Mutating a minibinder against a Psychrobacter tetratricopeptide repeat protein

The target was a tetratricopeptide repeat protein from Psychrobacter.

Target sequence: MTLLITSLIRKTTLFLAAATLSVSAMASDFNQVQREANQGNAIAQAMFGVMYDLSKGVPQDYTKAAVWYEKAANQGLAKSQYNLGVMYANGEGVRQNTATAKEWFGKACDNGNQGGCDTYRKLNQR

Starting binder sequence: SPLSHLSPGERAAAVKAAQRRLQVLSSYADLIREFYAQKGGEGLEEKLEALREVRRAMEETIARVL

Structure prediction before any mutation:
């Protein structure tokens, strides 16, 4: 039972990573996304955050993921605010900090991300 | 290496980590939609369908582990 669960999680993680890479290859516009992210496009910045978070077309690098998510989050992109909150909650690419995580989840909630709202409420009840 | 000796807490953490990756993948699908919609949307639906298939398979796998 335990070996089956472990093997399943590993296979699922590898399958997700492969599928993410497949979508990246289909999006043959990597250089365009890079140019727009460097020019301040928040959606492109969030896409780069995902690329480093999931090892999509680059080696996984949580530090770089957090940097790109923060750029997009500071522009009010709710999805990046939520993802950055998760990274602070887990200490992924940043030093773990629940108070900072809660602030980002609250901003994500204010910008319409329901996951941010639900997580913010849970953290306030603690 | 196998995670064969996980405690209940360790198994819950592994499931939560997989769910986090699914959430990030879902946010990427939305970002692809937003980014490529501004560019005329050619091929967008095919990209999104491939991503939806992966998400469904992942969700089914997690559900069977519970």
């Amino acid at each position: 039972m335990t070996l089956l669960i472990t093997s399943l999680i590993r296979k699922t993680t590898l399958f997700l990573a492969a599928a993410t890479l497949s979508v990246s290859a289909m999006a043959s516009d990597f250089n365009q996304v890079q140019r727009e992210a460097n020019q301040g496009n928040a959606i492109a910045q969030a896409m780069f955050g995902v690329m480093y978070d999931l090892s999509k077309g680059v080696p996984q690098d949580y530090t770089k993921a957090a940097v790109w998510y923060e750029k997009a989050a500071n522009q009010g992109l709710a999805k990046s605010q939520y993802n950055l909150g998760v990274m602070y909650a887990n200490g992924e690419g940043v030093r773990q900090n629940t108070a900072t995580a809660k602030e980002w989840f609250g901003k994500a909630c204010d910008n319409g991300n329901q996951g941010g709202c639900d997580t913010y409420r849970k953290l306030n009840q603690r | 290496s196998p995670l064969s000796h996980l405690s209940p807490g360790e198994r819950a953490a592994a499931v939560k980590a997989a769910q986090r990756r699914l959430q990030v993948l879902s946010s990427y699908a939305d970002l692809i939609r937003e980014f490529y919609a501004q560019k005329g949307g050619e091929g967008l639906e095919e990209k999104l369908e491939a991503l939806r298939e992966v998400r469904r398979a992942m969700e089914e796998t997690i559900a069977r582990v519970l």

All structures and binding effects here were computed, and none was measured experimentally.

Step 1 introduced L3→N + E34→W into the binder, and the predicted effect was negative. L3, in the N-terminal loop, had only grazed the target. On helix 1, tryptophan kept E34's contact with target I43 and reached N41, but binder L31 lost target K79 and binder F35 lost I43. The bulky ring may have disturbed its neighbors. The starting design remained the running best.

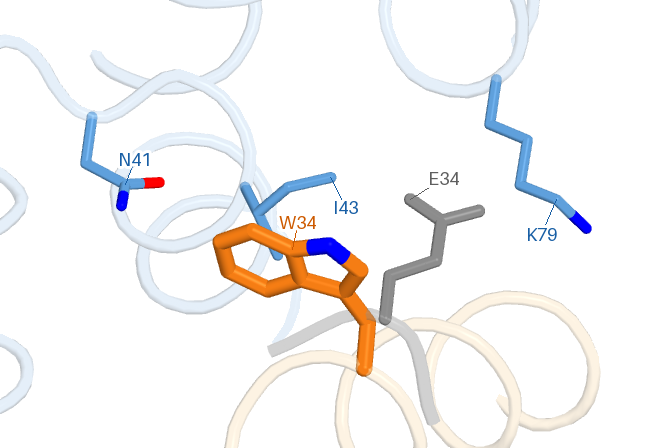
E34→W near target N41, I43 and K79, with the old side chain gray, the new one orange and target residues blue. The close-ups each come from a single predicted structure, whose polar contacts are dashed; a bond that most other predictions lack is treated as absent in the text.

Step 2, H5→N + R11→Q, was predicted to be neutral and was not kept. Loop position 5 made no lasting contact either way, and R11 on helix 1 gave up only a faint touch on target I5. Elsewhere, binder K47 gained a salt bridge to target D29, without evident benefit.

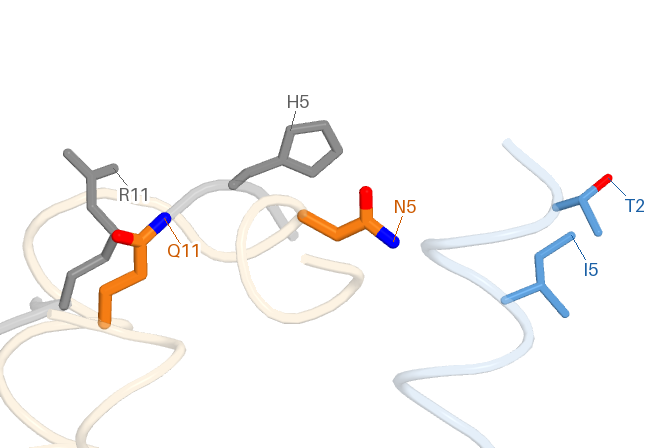
R11→Q and H5→N with target T2 and I5.

Step 3 changed helix 1 with R20→Y + L31→V, and the predicted effect was negative. R20 had formed salt bridges with target D53 and E92, whereas uncharged tyrosine lay against V86, A89 and N90. The shorter V31 lost target I43 and picked up V50. The binder moved and its R21 took over the salt bridges, but its Q23 and V24 lost contacts. Either mutation could have been responsible, and both were dropped.

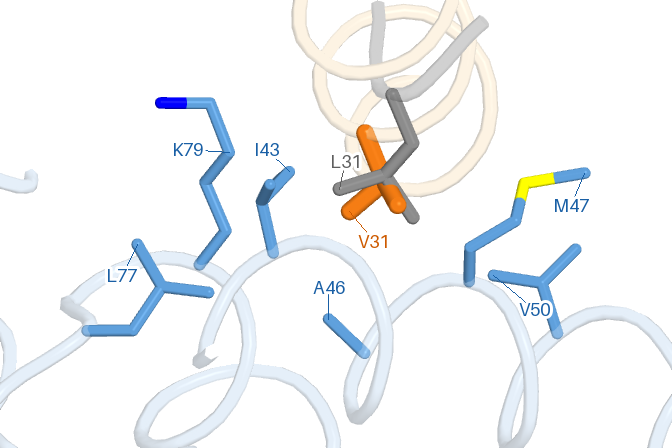
L31→V among target I43, A46, M47, V50, L77 and K79.

In step 4, R11→H + Y28→F left the prediction essentially unchanged. Position 11 again lost its faint contact. On helix 1, phenylalanine preserved Y28's packing with target M47 and V50, exchanging K56 for V23 and M51. This suggested that the ring mattered more than the hydroxyl. The running best stood.

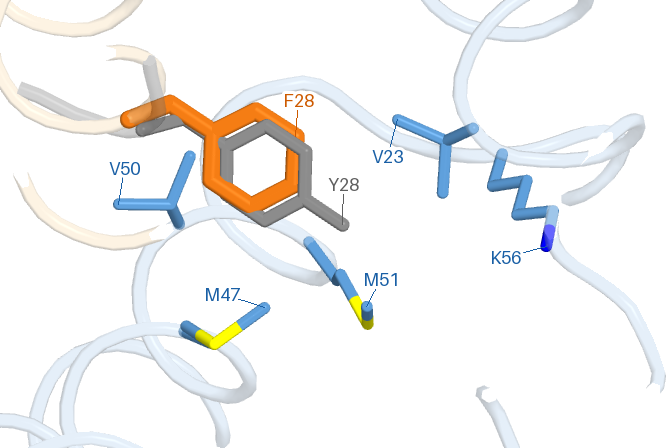
Y28→F with target V23, M47, V50, M51 and K56.

Step 5, I32→V + E49→A, had a positive predicted effect and became the running best. Position 32 on helix 1 only brushed target M47 before and after, and position 49 on helix 2 stayed off the target. The binder repositioned, with R21 hydrogen bonding to the backbone of target L54 and K47 pairing with target D29. Alanine generally favors helices, but the mutated residues' contacts did not explain the gain.

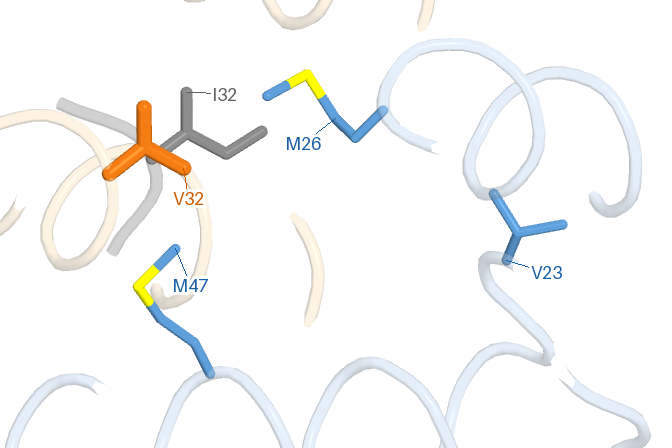
I32→V near target V23, M26 and M47.

For step 6, S1→N + K47→M, the predicted effect was strongly negative. The N-terminal residue had no stable contact in either form. On helix 2, methionine traded K47's salt bridge to target D29 for nonpolar contact with V23. The binder shifted, its R21 losing the bond to target L54 and its F35 leaving target Q32. The pair was discarded, with the cause unresolved.

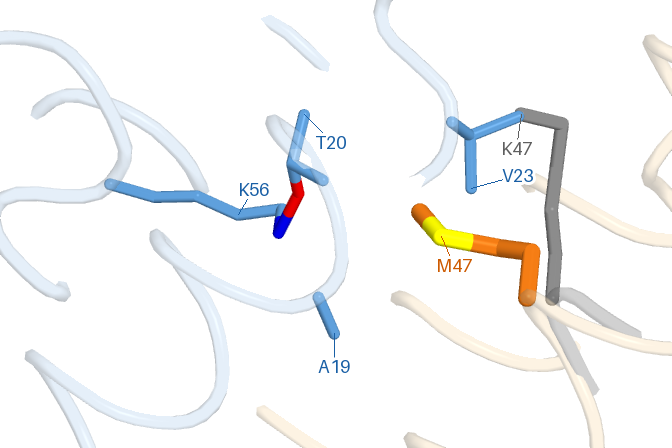
K47→M near target A19, T20, V23 and K56, with the old binder overlaid on the new pose.

Step 7 tried R20→Q + E34→L, with a large negative predicted effect. Glutamine hydrogen bonded to target N90 in place of arginine's salt bridges to D53 and E92, while leucine kept position 34 against target I43. Binder R21 and V24 also slipped from target L54 and D53, respectively. Losing the positive charge beside an acidic patch was a plausible cause, and neither mutation was retained.

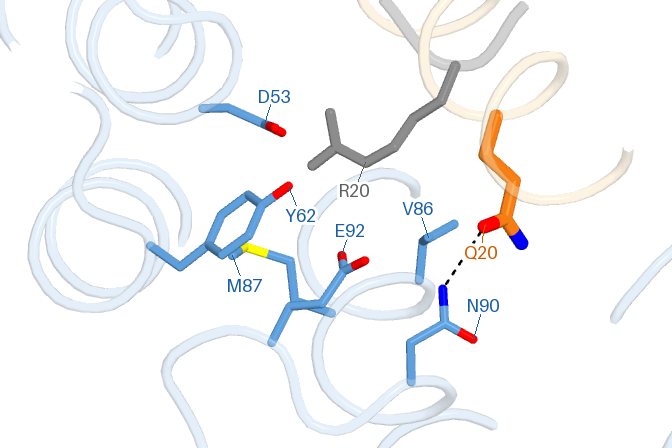
R20→Q with target D53, Y62, V86, M87, N90 and E92.

Step 8 made L44→E + K47→M on helix 2, and the predicted effect was strongly positive. Neither new side chain held a contact with the target, and the bridge to its D29 was gone. Instead, the binder settled differently: E34 formed a salt bridge with target K79 and Q38 hydrogen bonded to target N41, while R21 and V24 loosened from target L54 and D53. Since K47→M had also appeared in step 6, its value seemed to depend on its partner, and losing the D29 bridge was evidently tolerable. Both mutations joined I32→V + E49→A in the running best.

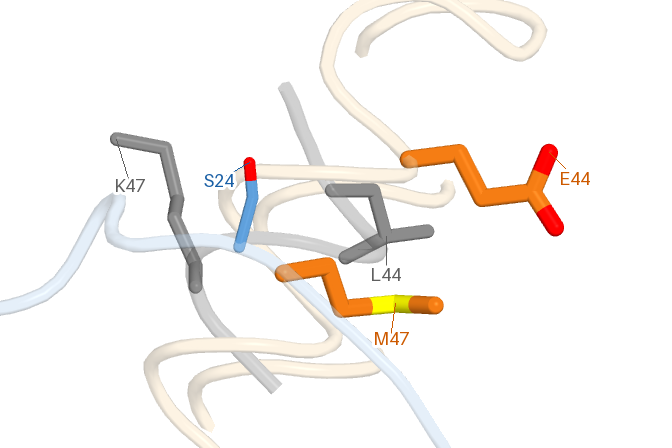
K47→M and L44→E with target S24, the old binder overlaid on the new pose.

Step 9, R21→T + R55→K, had a strongly negative predicted effect and was set aside. On helix 1, a light contact with target L54 became an equally light one with T12, and position 55 on helix 2 remained unengaged. The binder moved and its Y28 lost target K56. Threonine suits helices less well than arginine, but the contacts hardly accounted for so large a loss.

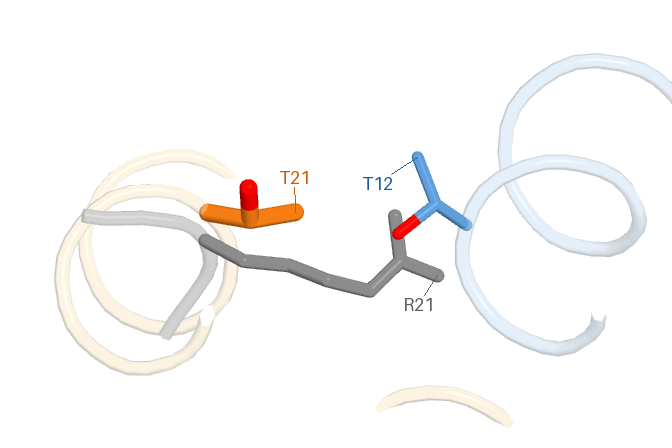
R21→T near target T12, with the old binder overlaid on the new pose.

With E53→Q + V65→W in step 10, the predicted effect was sharply negative. On helix 2, glutamine gave up E53's salt bridge to target K56, and neither residue at position 65 engaged the target. In the altered arrangement, binder Y28 also left target K56 and binder F35 left target A44. The lost bridge or an indirect effect of tryptophan might have contributed. The running best was unchanged.

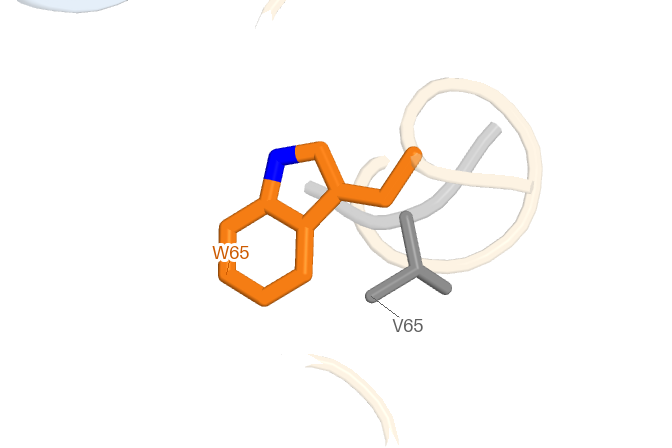
V65→W with the old binder overlaid on the new pose and no target residue close enough to draw.

Step 11, V24→I + L48→R, came out neutral in the prediction and was not adopted. Isoleucine kept valine's packing against target V50 and L54 and also reached N83, so this helix 1 site apparently had room for a slightly larger hydrophobic group. Position 48 on helix 2 stayed clear of the target.

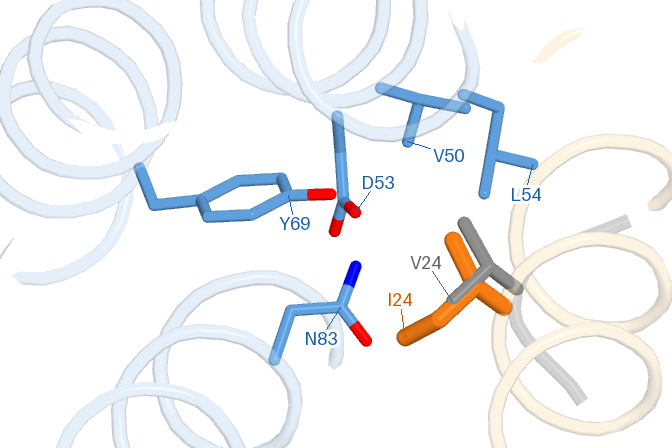
V24→I with target V50, D53, L54, Y69 and N83.

Step 12 combined L25→K + E34→Q on helix 1, and the predicted effect was strongly negative. No reliable binding arrangement emerged, so new contacts could not be read. L25 had rested against target L54, and E34 had touched I43 while pairing with K79. Adding charge at a hydrophobic contact and removing it from a salt bridge could each have hurt. Both were dropped.

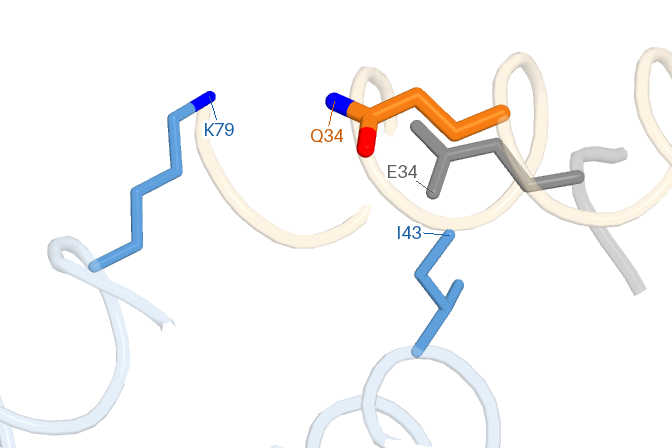
E34→Q near target I43 and K79.

Step 13, S27→Q + A50→N, produced no appreciable predicted effect and was not kept. On helix 1, glutamine preserved serine's hydrogen bond to target N83 and added contact with K79. On helix 2, the previously unengaged position 50 now hydrogen bonded to target D29 and K56, while binder R20 lost its packing against target E92. Extra polar contacts can yield little, since they replace bonds to water.

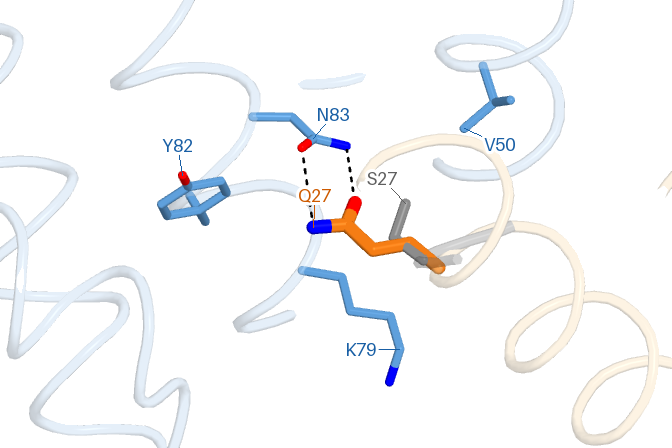
S27→Q with target V50, K79, Y82 and N83.

For step 14, E53→Q + L66→M, the predicted effect was neutral, so the running best stood. Glutamine replaced the salt bridge to target K56 with a hydrogen bond, and the C-terminal residue stayed off the target. The charge at position 53 therefore looked dispensable, which pointed to V65→W, alone or in combination, as the likelier problem in step 10.

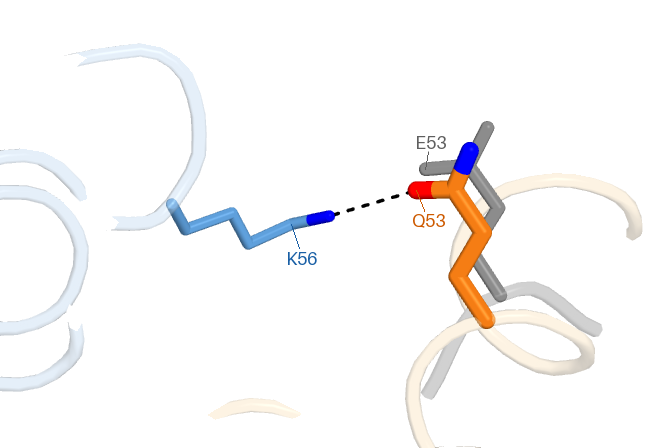
E53→Q beside target K56.

Step 15 brought Y28→R + E45→Y, with a large negative predicted effect and no dependable model of the complex. Y28 had lain across target M47, V50 and K56, whereas E45 on helix 2 had made no lasting contact. Given that phenylalanine was tolerated earlier, a charge on this mostly hydrophobic surface was the natural suspect, though it was not tested alone. The pair was rejected.

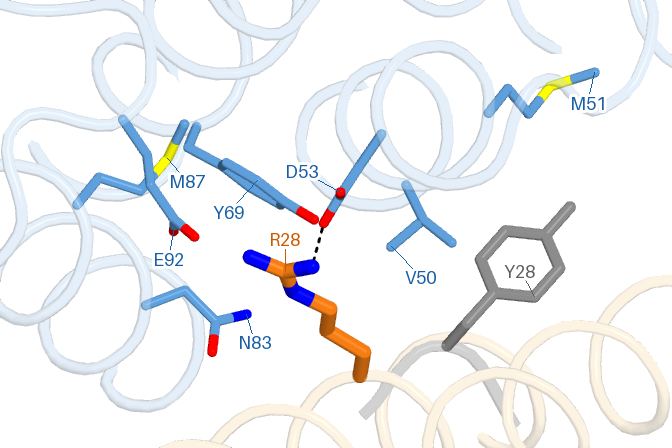
Y28→R with target V50, M51, D53, Y69, N83, M87 and E92.

In step 16, R20→W + E44→V had a strongly negative predicted effect, and the binder could not be placed with confidence. Tryptophan could not supply arginine's salt bridges to target D53 and E92. Valine also removed the glutamate introduced in step 8, which might have mattered despite its lack of direct contact. Neither was carried forward.

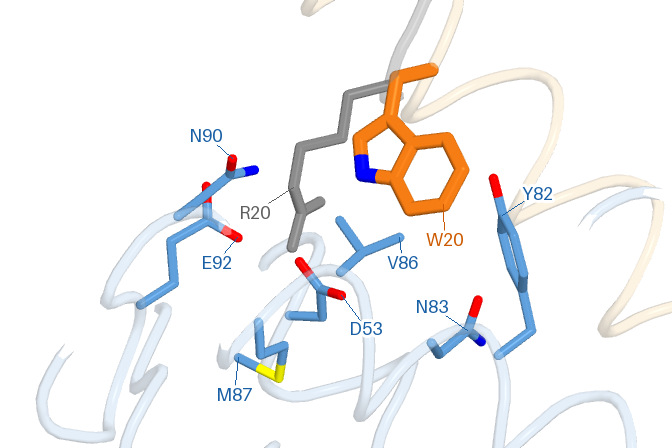
R20→W with target D53, Y82, N83, V86, M87, N90 and E92, the variant overlaid on the earlier design's pose.

Step 17 tested R20→H + A50→H, and the predicted effect was strongly negative. H20, shorter than arginine and mostly uncharged, touched target V86 without bridging to D53 or E92. H50 hydrogen bonded to target D29, while the binder moved and its L31 lost target M47. This again suggested a need for arginine at position 20, and the pair was discarded.

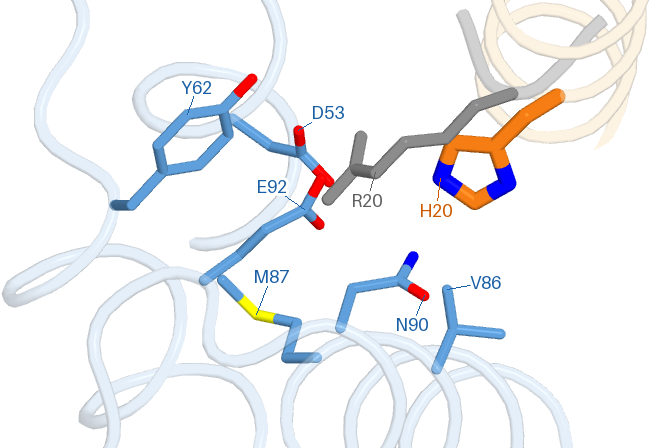
R20→H with target D53, Y62, V86, M87, N90 and E92.

The best design overall came from step 8. It carried I32→V + L44→E + K47→M + E49→A, and its predicted binding was far better than that of the start.

Final binder sequence: SPLSHLSPGERAAAVKAAQRRLQVLSSYADLVREFYAQKGGEGEEEMLAALREVRRAMEETIARVL

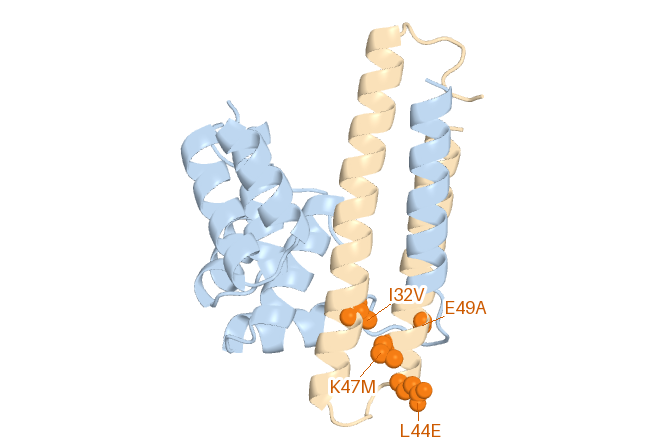
The final complex, with the target pale blue, the binder pale orange and side chains that differ from the start as orange spheres.

The predictions favor a binder whose first helix lays hydrophobic side chains along target I43, A44, A46, M47, V50 and L54. In this design, binder V24, L25, Y28, L31 and F35 did that work, with isoleucine tolerated at 24 and phenylalanine at 28. Around them, the predictions favor arginine at 20 facing target D53 and E92, and glutamate at 34 facing target K79. Every replacement at those two positions fared worse, although each came with a second mutation. Binder Q23 against target Y82, Q38 bonded to target N41 and K39 paired with target E36 added to the rim. Serine or glutamine served at 27 for target N83, as did glutamate or glutamine at 53 for target K56.

The predictions argue against removing the charges at binder positions 20 and 34 or adding charge at 25 or 28, and more tentatively against threonine at 21 and tryptophan at 65. They did not reward extra contacts as such. The favorable mutations all lay at or beyond the edge of the interface, so such positions appear worth exploring while the central face of helix 1 is preserved.